User: The target is small ribosomal subunit protein bS20 from a Chloroflexota bacterium.

Target sequence: MALSNQAKKRVRQNKKSEDHNRTLRSRLSRSIRLVFQAIDDKDEKANDLIKDAQSNLDRAAKKNIIHKNKAARTKSRIDKYLNKSK

Starting nanobody, numbered sequentially along the chain: QVQLQESGGGLVQAGGSLRLSCAASGISISNAYIAWYRQTPGKQRERIAIIFGEFMISYVDSVKGRFTISRDDAKNTMYLQMNSLIPEDTAVYYCNLARRRSGESLDFWGRGTQVTVSS

Modelled complex:
Amino acid sequence: MALSNQAKKRVRQNKKSEDHNRTLRSRLSRSIRLVFQAIDDKDEKANDLIKDAQSNLDRAAKKNIIHKNKAARTKSRIDKYLNKSK
Amino acid sequence: QVQLQESGGGLVQAGGSLRLSCAASGISISNAYIAWYRQTPGKQRERIAIIFGEFMISYVDSVKGRFTISRDDAKNTMYLQMNSLIPEDTAVYYCNLARRRSGESLDFWGRGTQVTVSS
Repeated sequence: MALSNQAKKRVRQNKKSEDHNRTLRSRLSRSIRLVFQAIDDKDEKANDLIKDAQSNLDRAAKKNIIHKNKAARTKSRIDKYLNKSK
Repeated sequence: QVQLQESGGGLVQAGGSLRLSCAASGISISNAYIAWYRQTPGKQRERIAIIFGEFMISYVDSVKGRFTISRDDAKNTMYLQMNSLIPEDTAVYYCNLARRRSGESLDFWGRGTQVTVSS
């Protein structure tokens, strides 16, 4: 099945958008991992970032950087880590 | 060898704006905690903004909505945009860079820059 010029353009734009979002997701995941590592090390800087993490994750989900289900699971991990660190 | 150099401080009228910069040398700001602190005479230094990566940001309530922390990894420089300044914002402002990995903990501080907000 041959693609029209409009379909070919849509495929290129969709792939570019997917690549951009994959890069943002990777950077977000890395940031979250290092914040959790800092909680294990008793670093008070992580507490401030975790305090606002739900808002940051909700914003990322609204921008389709991460799926809503992953955002919800990450929020649950944050709550668990905060209770465990107490 | 690591140096953090603040700039952009000064005297400003209430309601005005300032943009502070902090240029880092000898260390990359990538994958580091980047924070701004301020200190008034007789009080302890207070962290007012912190950023890690692109998405993990927190502010204290007193500056939320007025101050914006940001970073430019290509220039190895961090910023604090301060809007709607009030006299209570008068302080020495310090940038802070912290790296955490594999049992290593590094903390670096700038020399500070004075911000004075007159009524």

Model: Every structure and effect on binding here is a computed prediction, presumably a reasonable guess, but not a measurement.

User: The first trial makes N31D, Y33F and R100Y in the binder. What happens?

Model: In CDR1, N31 grazes target R30 and Y33 rests on target L49. In CDR3, R100 forms a salt bridge with target D43, near the like-charged target K45. The combination is computed to be strongly unfavorable. No reliable pose emerges, so contacts cannot explain the loss. The starting design remains the template.

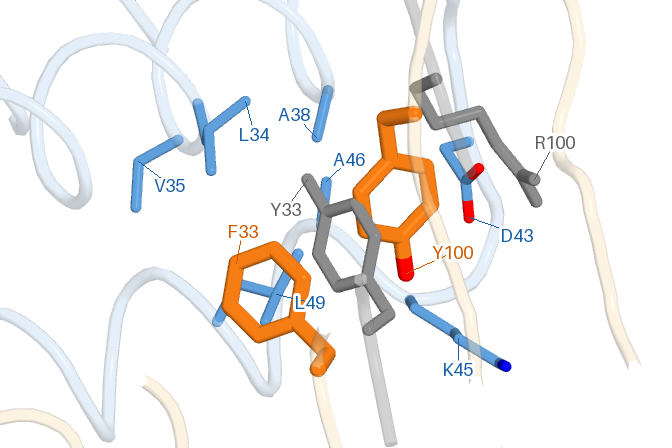
Y33F and R100Y near target L34, D43, K45 and L49, with old side chains gray, new ones orange and target residues blue. Only one of the repeated predictions is pictured each time, with dashes for its possible hydrogen bonds; only those that persist from model to model count as bonds in the text.

User: What about F55W, Y59P and R100P?

Model: F55 in CDR2 touches target L28 and makes a backbone hydrogen bond to target N56. Y59 has no stable partner, and R100 pairs with target D43. This variant is a much poorer predicted binder, and the template stays. Its placement is uncertain, though two prolines could distort the binder's backbone.

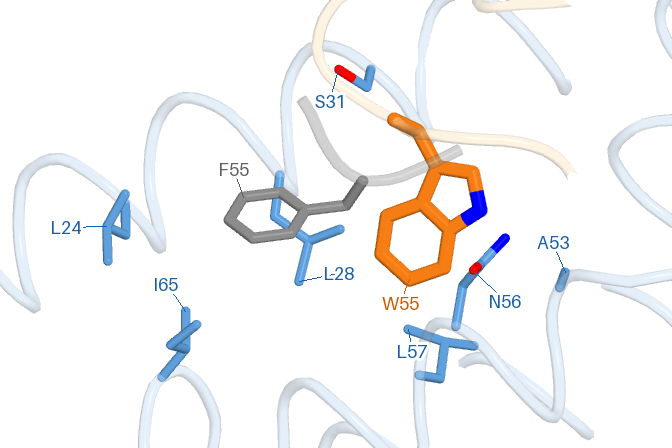
F55W laid onto the template's pose, near target L24, L28 and N56.

User: And F55Y with Y59H and A98L?

Model: F55 lies against target L28, Y59 makes no lasting contact, and A98 in CDR3 meets target K45. The result is inferior by the score and is dropped. There is no dependable pose, so a cost from burying the new hydroxyl or fitting the larger leucine is only a guess.

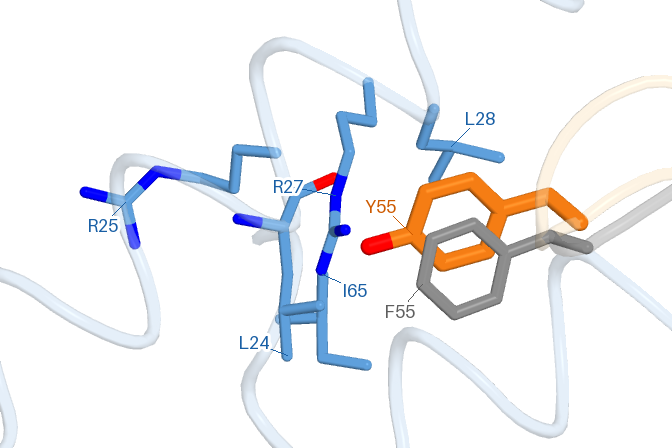
F55Y overlaid on the template's pose, beside target L24, R27 and L28.

User: How do Y33I, N96Y and S102D fare?

Model: Y33 contacts target L49. In CDR3, N96 just reaches target K45, while S102 has no regular partner. The set is far inferior by the score, leaving the template unchanged. The new contacts are unresolved, but a bulky tyrosine at 96 might crowd the target lysine.

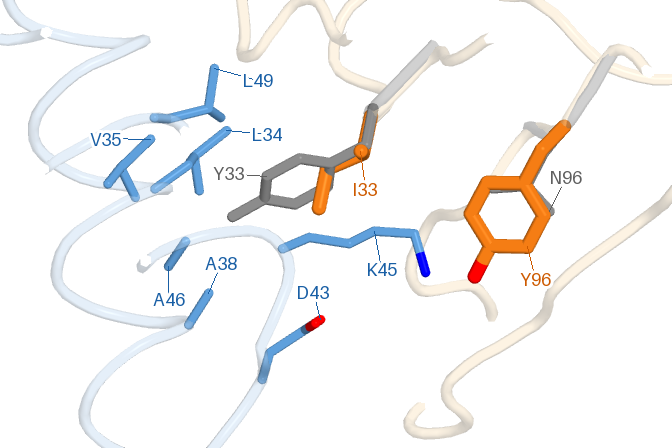
Y33I and N96Y placed on the template's pose, near target L34, K45 and L49.

User: What do Y33N, F52L and E54K do?

Model: Y33 and CDR2's F52 cover target L49 and L34 respectively, and E54 forms a salt bridge with target R27. These mutations are computed to be highly unfavorable and are discarded. No clear binding arrangement is predicted. Lysine facing arginine may be repulsive, although the loss of two aromatic rings could also matter.

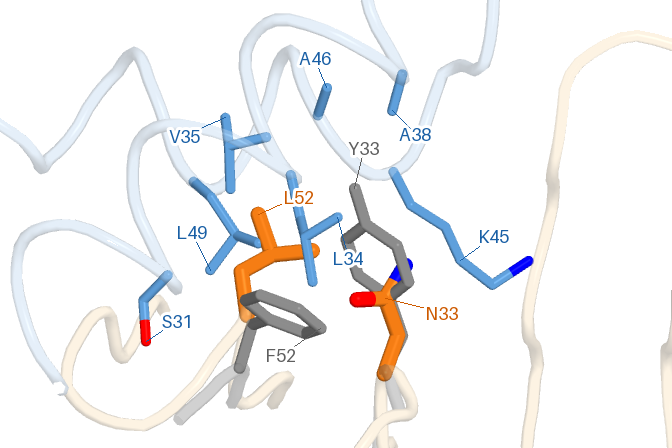
F52L and Y33N superimposed on the template's pose, near target L34, V35 and L49.

User: Suppose the mutations are N31Y, I57D and S102V.

Model: N31 brushes target R30, I57 in CDR2 lightly touches target L49 and D52, and S102 has no consistent contact. Predicted binding is much poorer, so the template holds. The variant cannot be placed reliably. One possibility is that aspartate at 57 repels target D52.

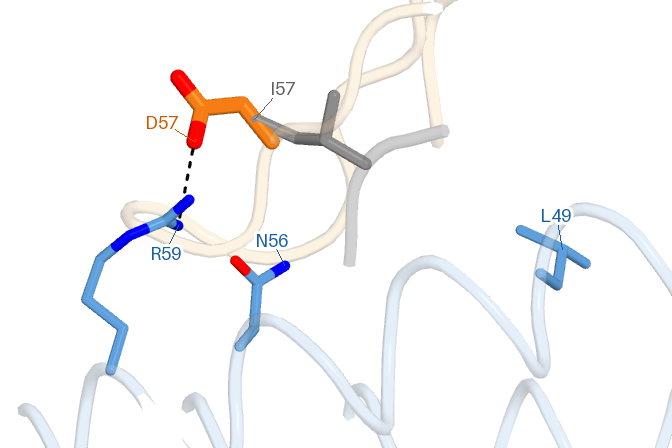
I57D with target L49, N56 and R59.

User: What follows from F52L, S58Y and R101L?

Model: F52 sits against target L34. S58 in CDR2 touches target D48 and hydrogen-bonds to target D52, while R101 in CDR3 lacks a steady partner. By the score this variant is far inferior, and it is set aside. Its pose is doubtful, but tyrosine would probably struggle to reproduce serine's short polar contact.

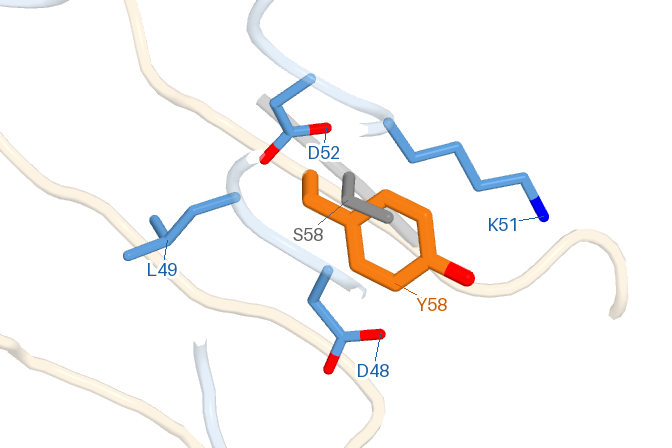
S58Y beside target D48, L49, K51 and D52.

User: How about Y33Q, E54I and A98I?

Model: Y33 leans on target L49, E54 pairs with target R27, and A98 touches target K45. The computed effect is very unfavorable, and the template is retained. No trustworthy pose shows why. Isoleucine cannot form the salt bridge at 54, which may contribute alongside the other mutations.

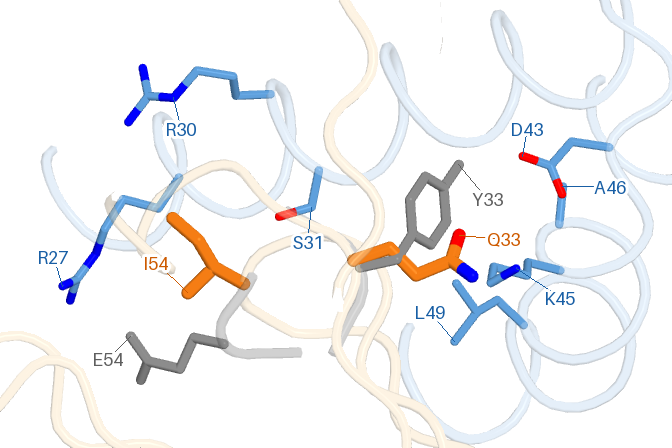
Y33Q and E54I laid onto the template's pose, near target R27, R30 and L49.

User: What happens with F52I, R100Y and S102G?

Model: F52 contacts target L34, R100 bridges to target D43 while lying near target K45, and S102 has no settled contact. This variant is a better predicted binder and becomes the template.

The pose shifts. Binder I52 lies against target L34 and L49, with a backbone hydrogen bond to target S31. Y100 spreads across target Q37, A38, D41, D43 and L49 and hydrogen-bonds to that D43, while G102 makes a backbone hydrogen bond to target D41. Elsewhere, binder Y33 gains contact with target L34 and a hydrogen bond to the backbone of target V35, and framework R47 gains a salt bridge with target D52.

Tyrosine plausibly relieves charge repulsion while covering more surface, and glycine may help the loop approach. No single mutation can take the credit.

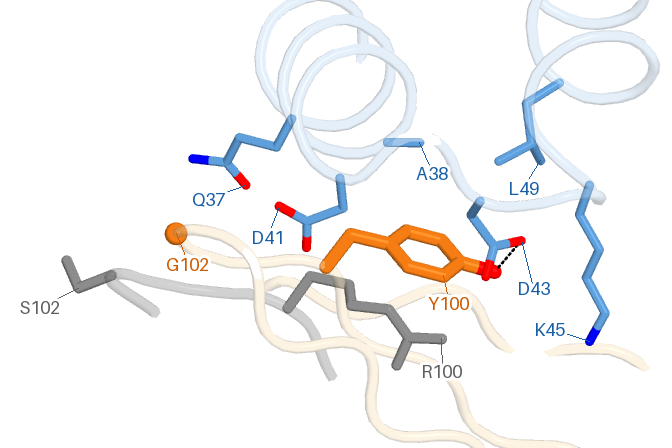
R100Y and S102G near target Q37, A38, D41 and D43.

User: On that template, what do I50H, I52R and G53Q do?

Model: All three are in CDR2. I50 skims target L49 and D52, I52 nestles against target L34 and L49, and G53 grazes target S31 and L34. Together they are computed to be strongly unfavorable and are not kept. The pose is unresolved, but large polar groups probably suit this leucine-rich patch poorly.

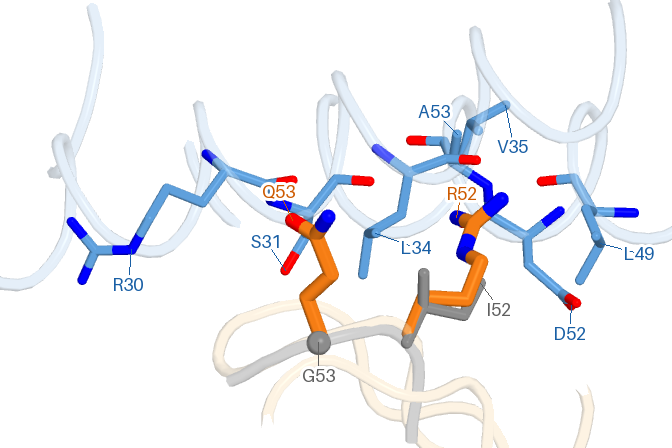
I52R and G53Q overlaid on the template's pose, near target S31, L34 and L49.

User: And I52Y, M56F and Y100R?

Model: I52 touches target L34 and L49. M56 in CDR2 fits among target L28, S31, I32, A53 and N56, and Y100 covers the surface around target D43. The variant is far inferior by the score, so the template stands. No convincing pose is found. Rigid rings may fit poorly at 52 and 56, and arginine may forfeit tyrosine's broad contact.

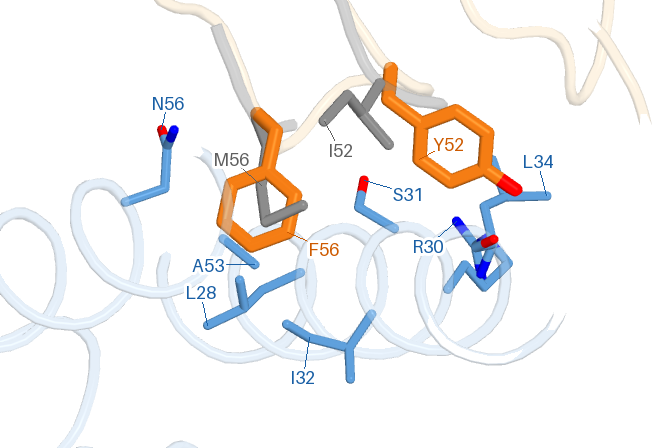
I52Y and M56F placed on the template's pose, among target L28, S31, I32 and L34.

User: What is the result of N31Y, G102Q and S105L?

Model: N31 now brushes target L34. In CDR3, G102 has its backbone hydrogen bond to target D41, and S105 hydrogen-bonds to target D43. The result is a much poorer predicted binder, which is dropped. Its contacts are uncertain, although leucine lacks serine's hydroxyl and glutamine could restrict a turn that glycine allows.

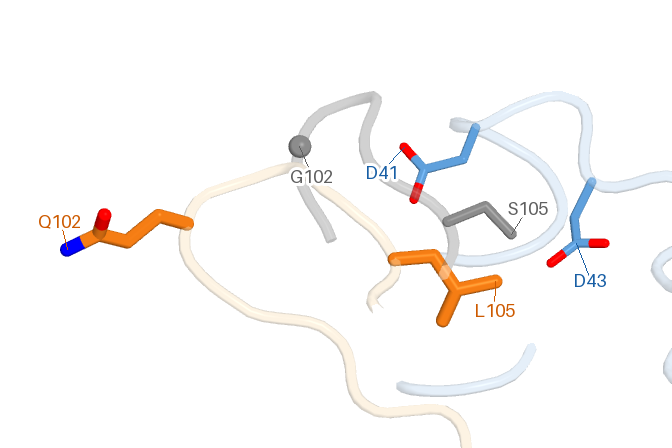
S105L and G102Q beside target D41 and D43.

User: How do E54D, F55G and M56I compare with the template?

Model: E54 pairs with target R27 and R30. F55 covers target L24, R27, L28, A60 and I65, and M56 sits between target helices near I32 and A53. This set is computed to be very unfavorable and is not adopted. Without a reliable pose the cause is unclear, but removing the ring and branching the side chain at 56 could sacrifice considerable hydrophobic packing.

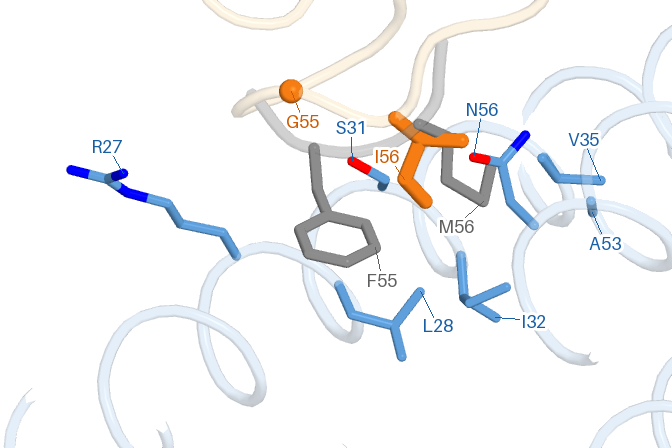
M56I and F55G superimposed on the template's pose, near target L28, I32, A53 and N56.

User: What about N96D, E104D and S105D, all in CDR3?

Model: N96 hydrogen-bonds to target K45, E104 lightly touches target D41, and S105 hydrogen-bonds to target D43. By the score the variant is greatly inferior, and the template is unchanged. No firm placement emerges. Extra negative charge near the two target aspartates may outweigh any attraction to the lysine.

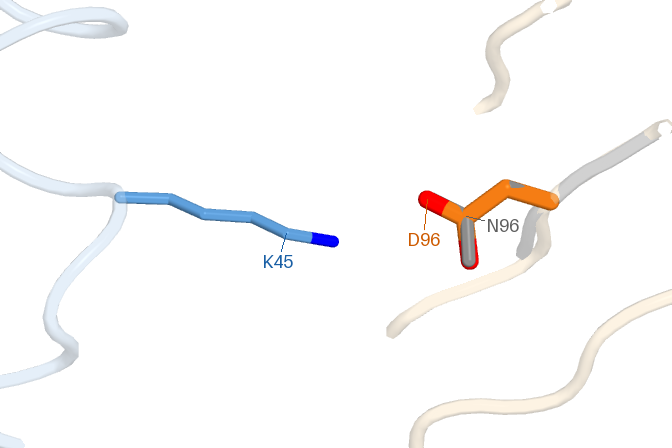
N96D laid onto the template's pose, next to target K45.

User: What if I52Y and Y100R come with S105D?

Model: I52 rests on target L34 and L49, while Y100 and S105 both hydrogen-bond to target D43. Predicted binding is far poorer, so the template stays.

In a shifted pose, Y52 contacts target L34, Q37 and A38 but not L49. R100 touches target D41 and forms a salt bridge with target D43, and D105 has no stable partner. Binder Y33 loses its hold on target L34 and V35 and hydrogen-bonds to target D41, while binder R47 gains a salt bridge with target E44. The new polar contacts apparently fail to compensate for lost packing on the helices.

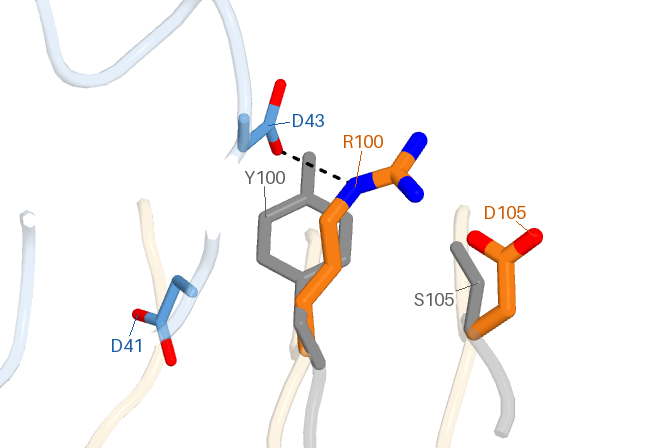
Y100R and S105D near target D41 and D43, with the template laid onto the new pose.

User: What do N31D, Y33F and E54D do?

Model: N31 grazes target L34. Y33 contacts target L34 and L49 and hydrogen-bonds to the backbone of target L34 and V35. E54 forms salt bridges with target R27 and R30. The combination is superior by the score and becomes the template.

D31 still only brushes target L34. F33 gives up the hydrogen bonds and lies against target L34, V35 and L49. D54 keeps both salt bridges and adds a backbone hydrogen bond to target R27. Binder I52 gains packing against target S31 and V35, while F55 loses target I65 and Y100 loses target L49. Removing the hydroxyl and shortening the acid may allow a closer fit, though their effects are not separated.

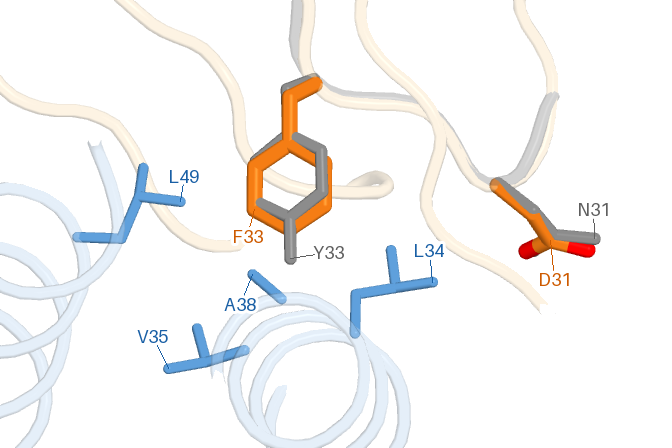
Y33F and N31D near target L34, V35, A38 and L49.

User: Which design is best overall?

Model: The latest template, carrying N31D, Y33F, F52I, E54D, R100Y and S102G. It is a far better predicted binder than the start, with moderate confidence in its modelled interface.

Final sequence: QVQLQESGGGLVQAGGSLRLSCAASGISISDAFIAWYRQTPGKQRERIAIIIGDFMISYVDSVKGRFTISRDDAKNTMYLQMNSLIPEDTAVYYCNLARYRGGESLDFWGRGTQVTVSS

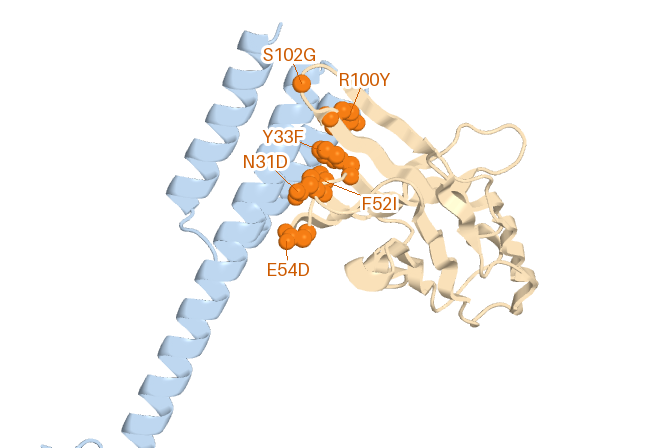
The whole final complex, with the target pale blue, the binder pale orange and side chains that differ from the start as orange spheres.

User: What does this target want from a binder?

Model: The predictions favor hydrophobic side chains against its helices: binder F33 and I52 on target L34, V35 and L49, aromatic F55 on target L24 and L28, and flexible M56 by target I32 and A53.

Around that core they favor matched polar groups. Binder D54 pairs with target R27 and R30, R47 and the small S58 engage target D52, and N96 and D107 meet target K45. At the target's acidic D41 and D43 loop, the preferred binder offers neutral Y100 and a glycine-rich stretch with backbone hydrogen bonds.

These preferences come from grouped mutations and depend on context: N31D, Y33F and R100Y are computed to be strongly unfavorable on the starting design, yet all appear in the best one. With that caution, the predictions favor avoiding bulky polar residues at binder position 52, loss of the acid at 54, replacement of F55 or M56, and added negative charge facing the target's acidic loop.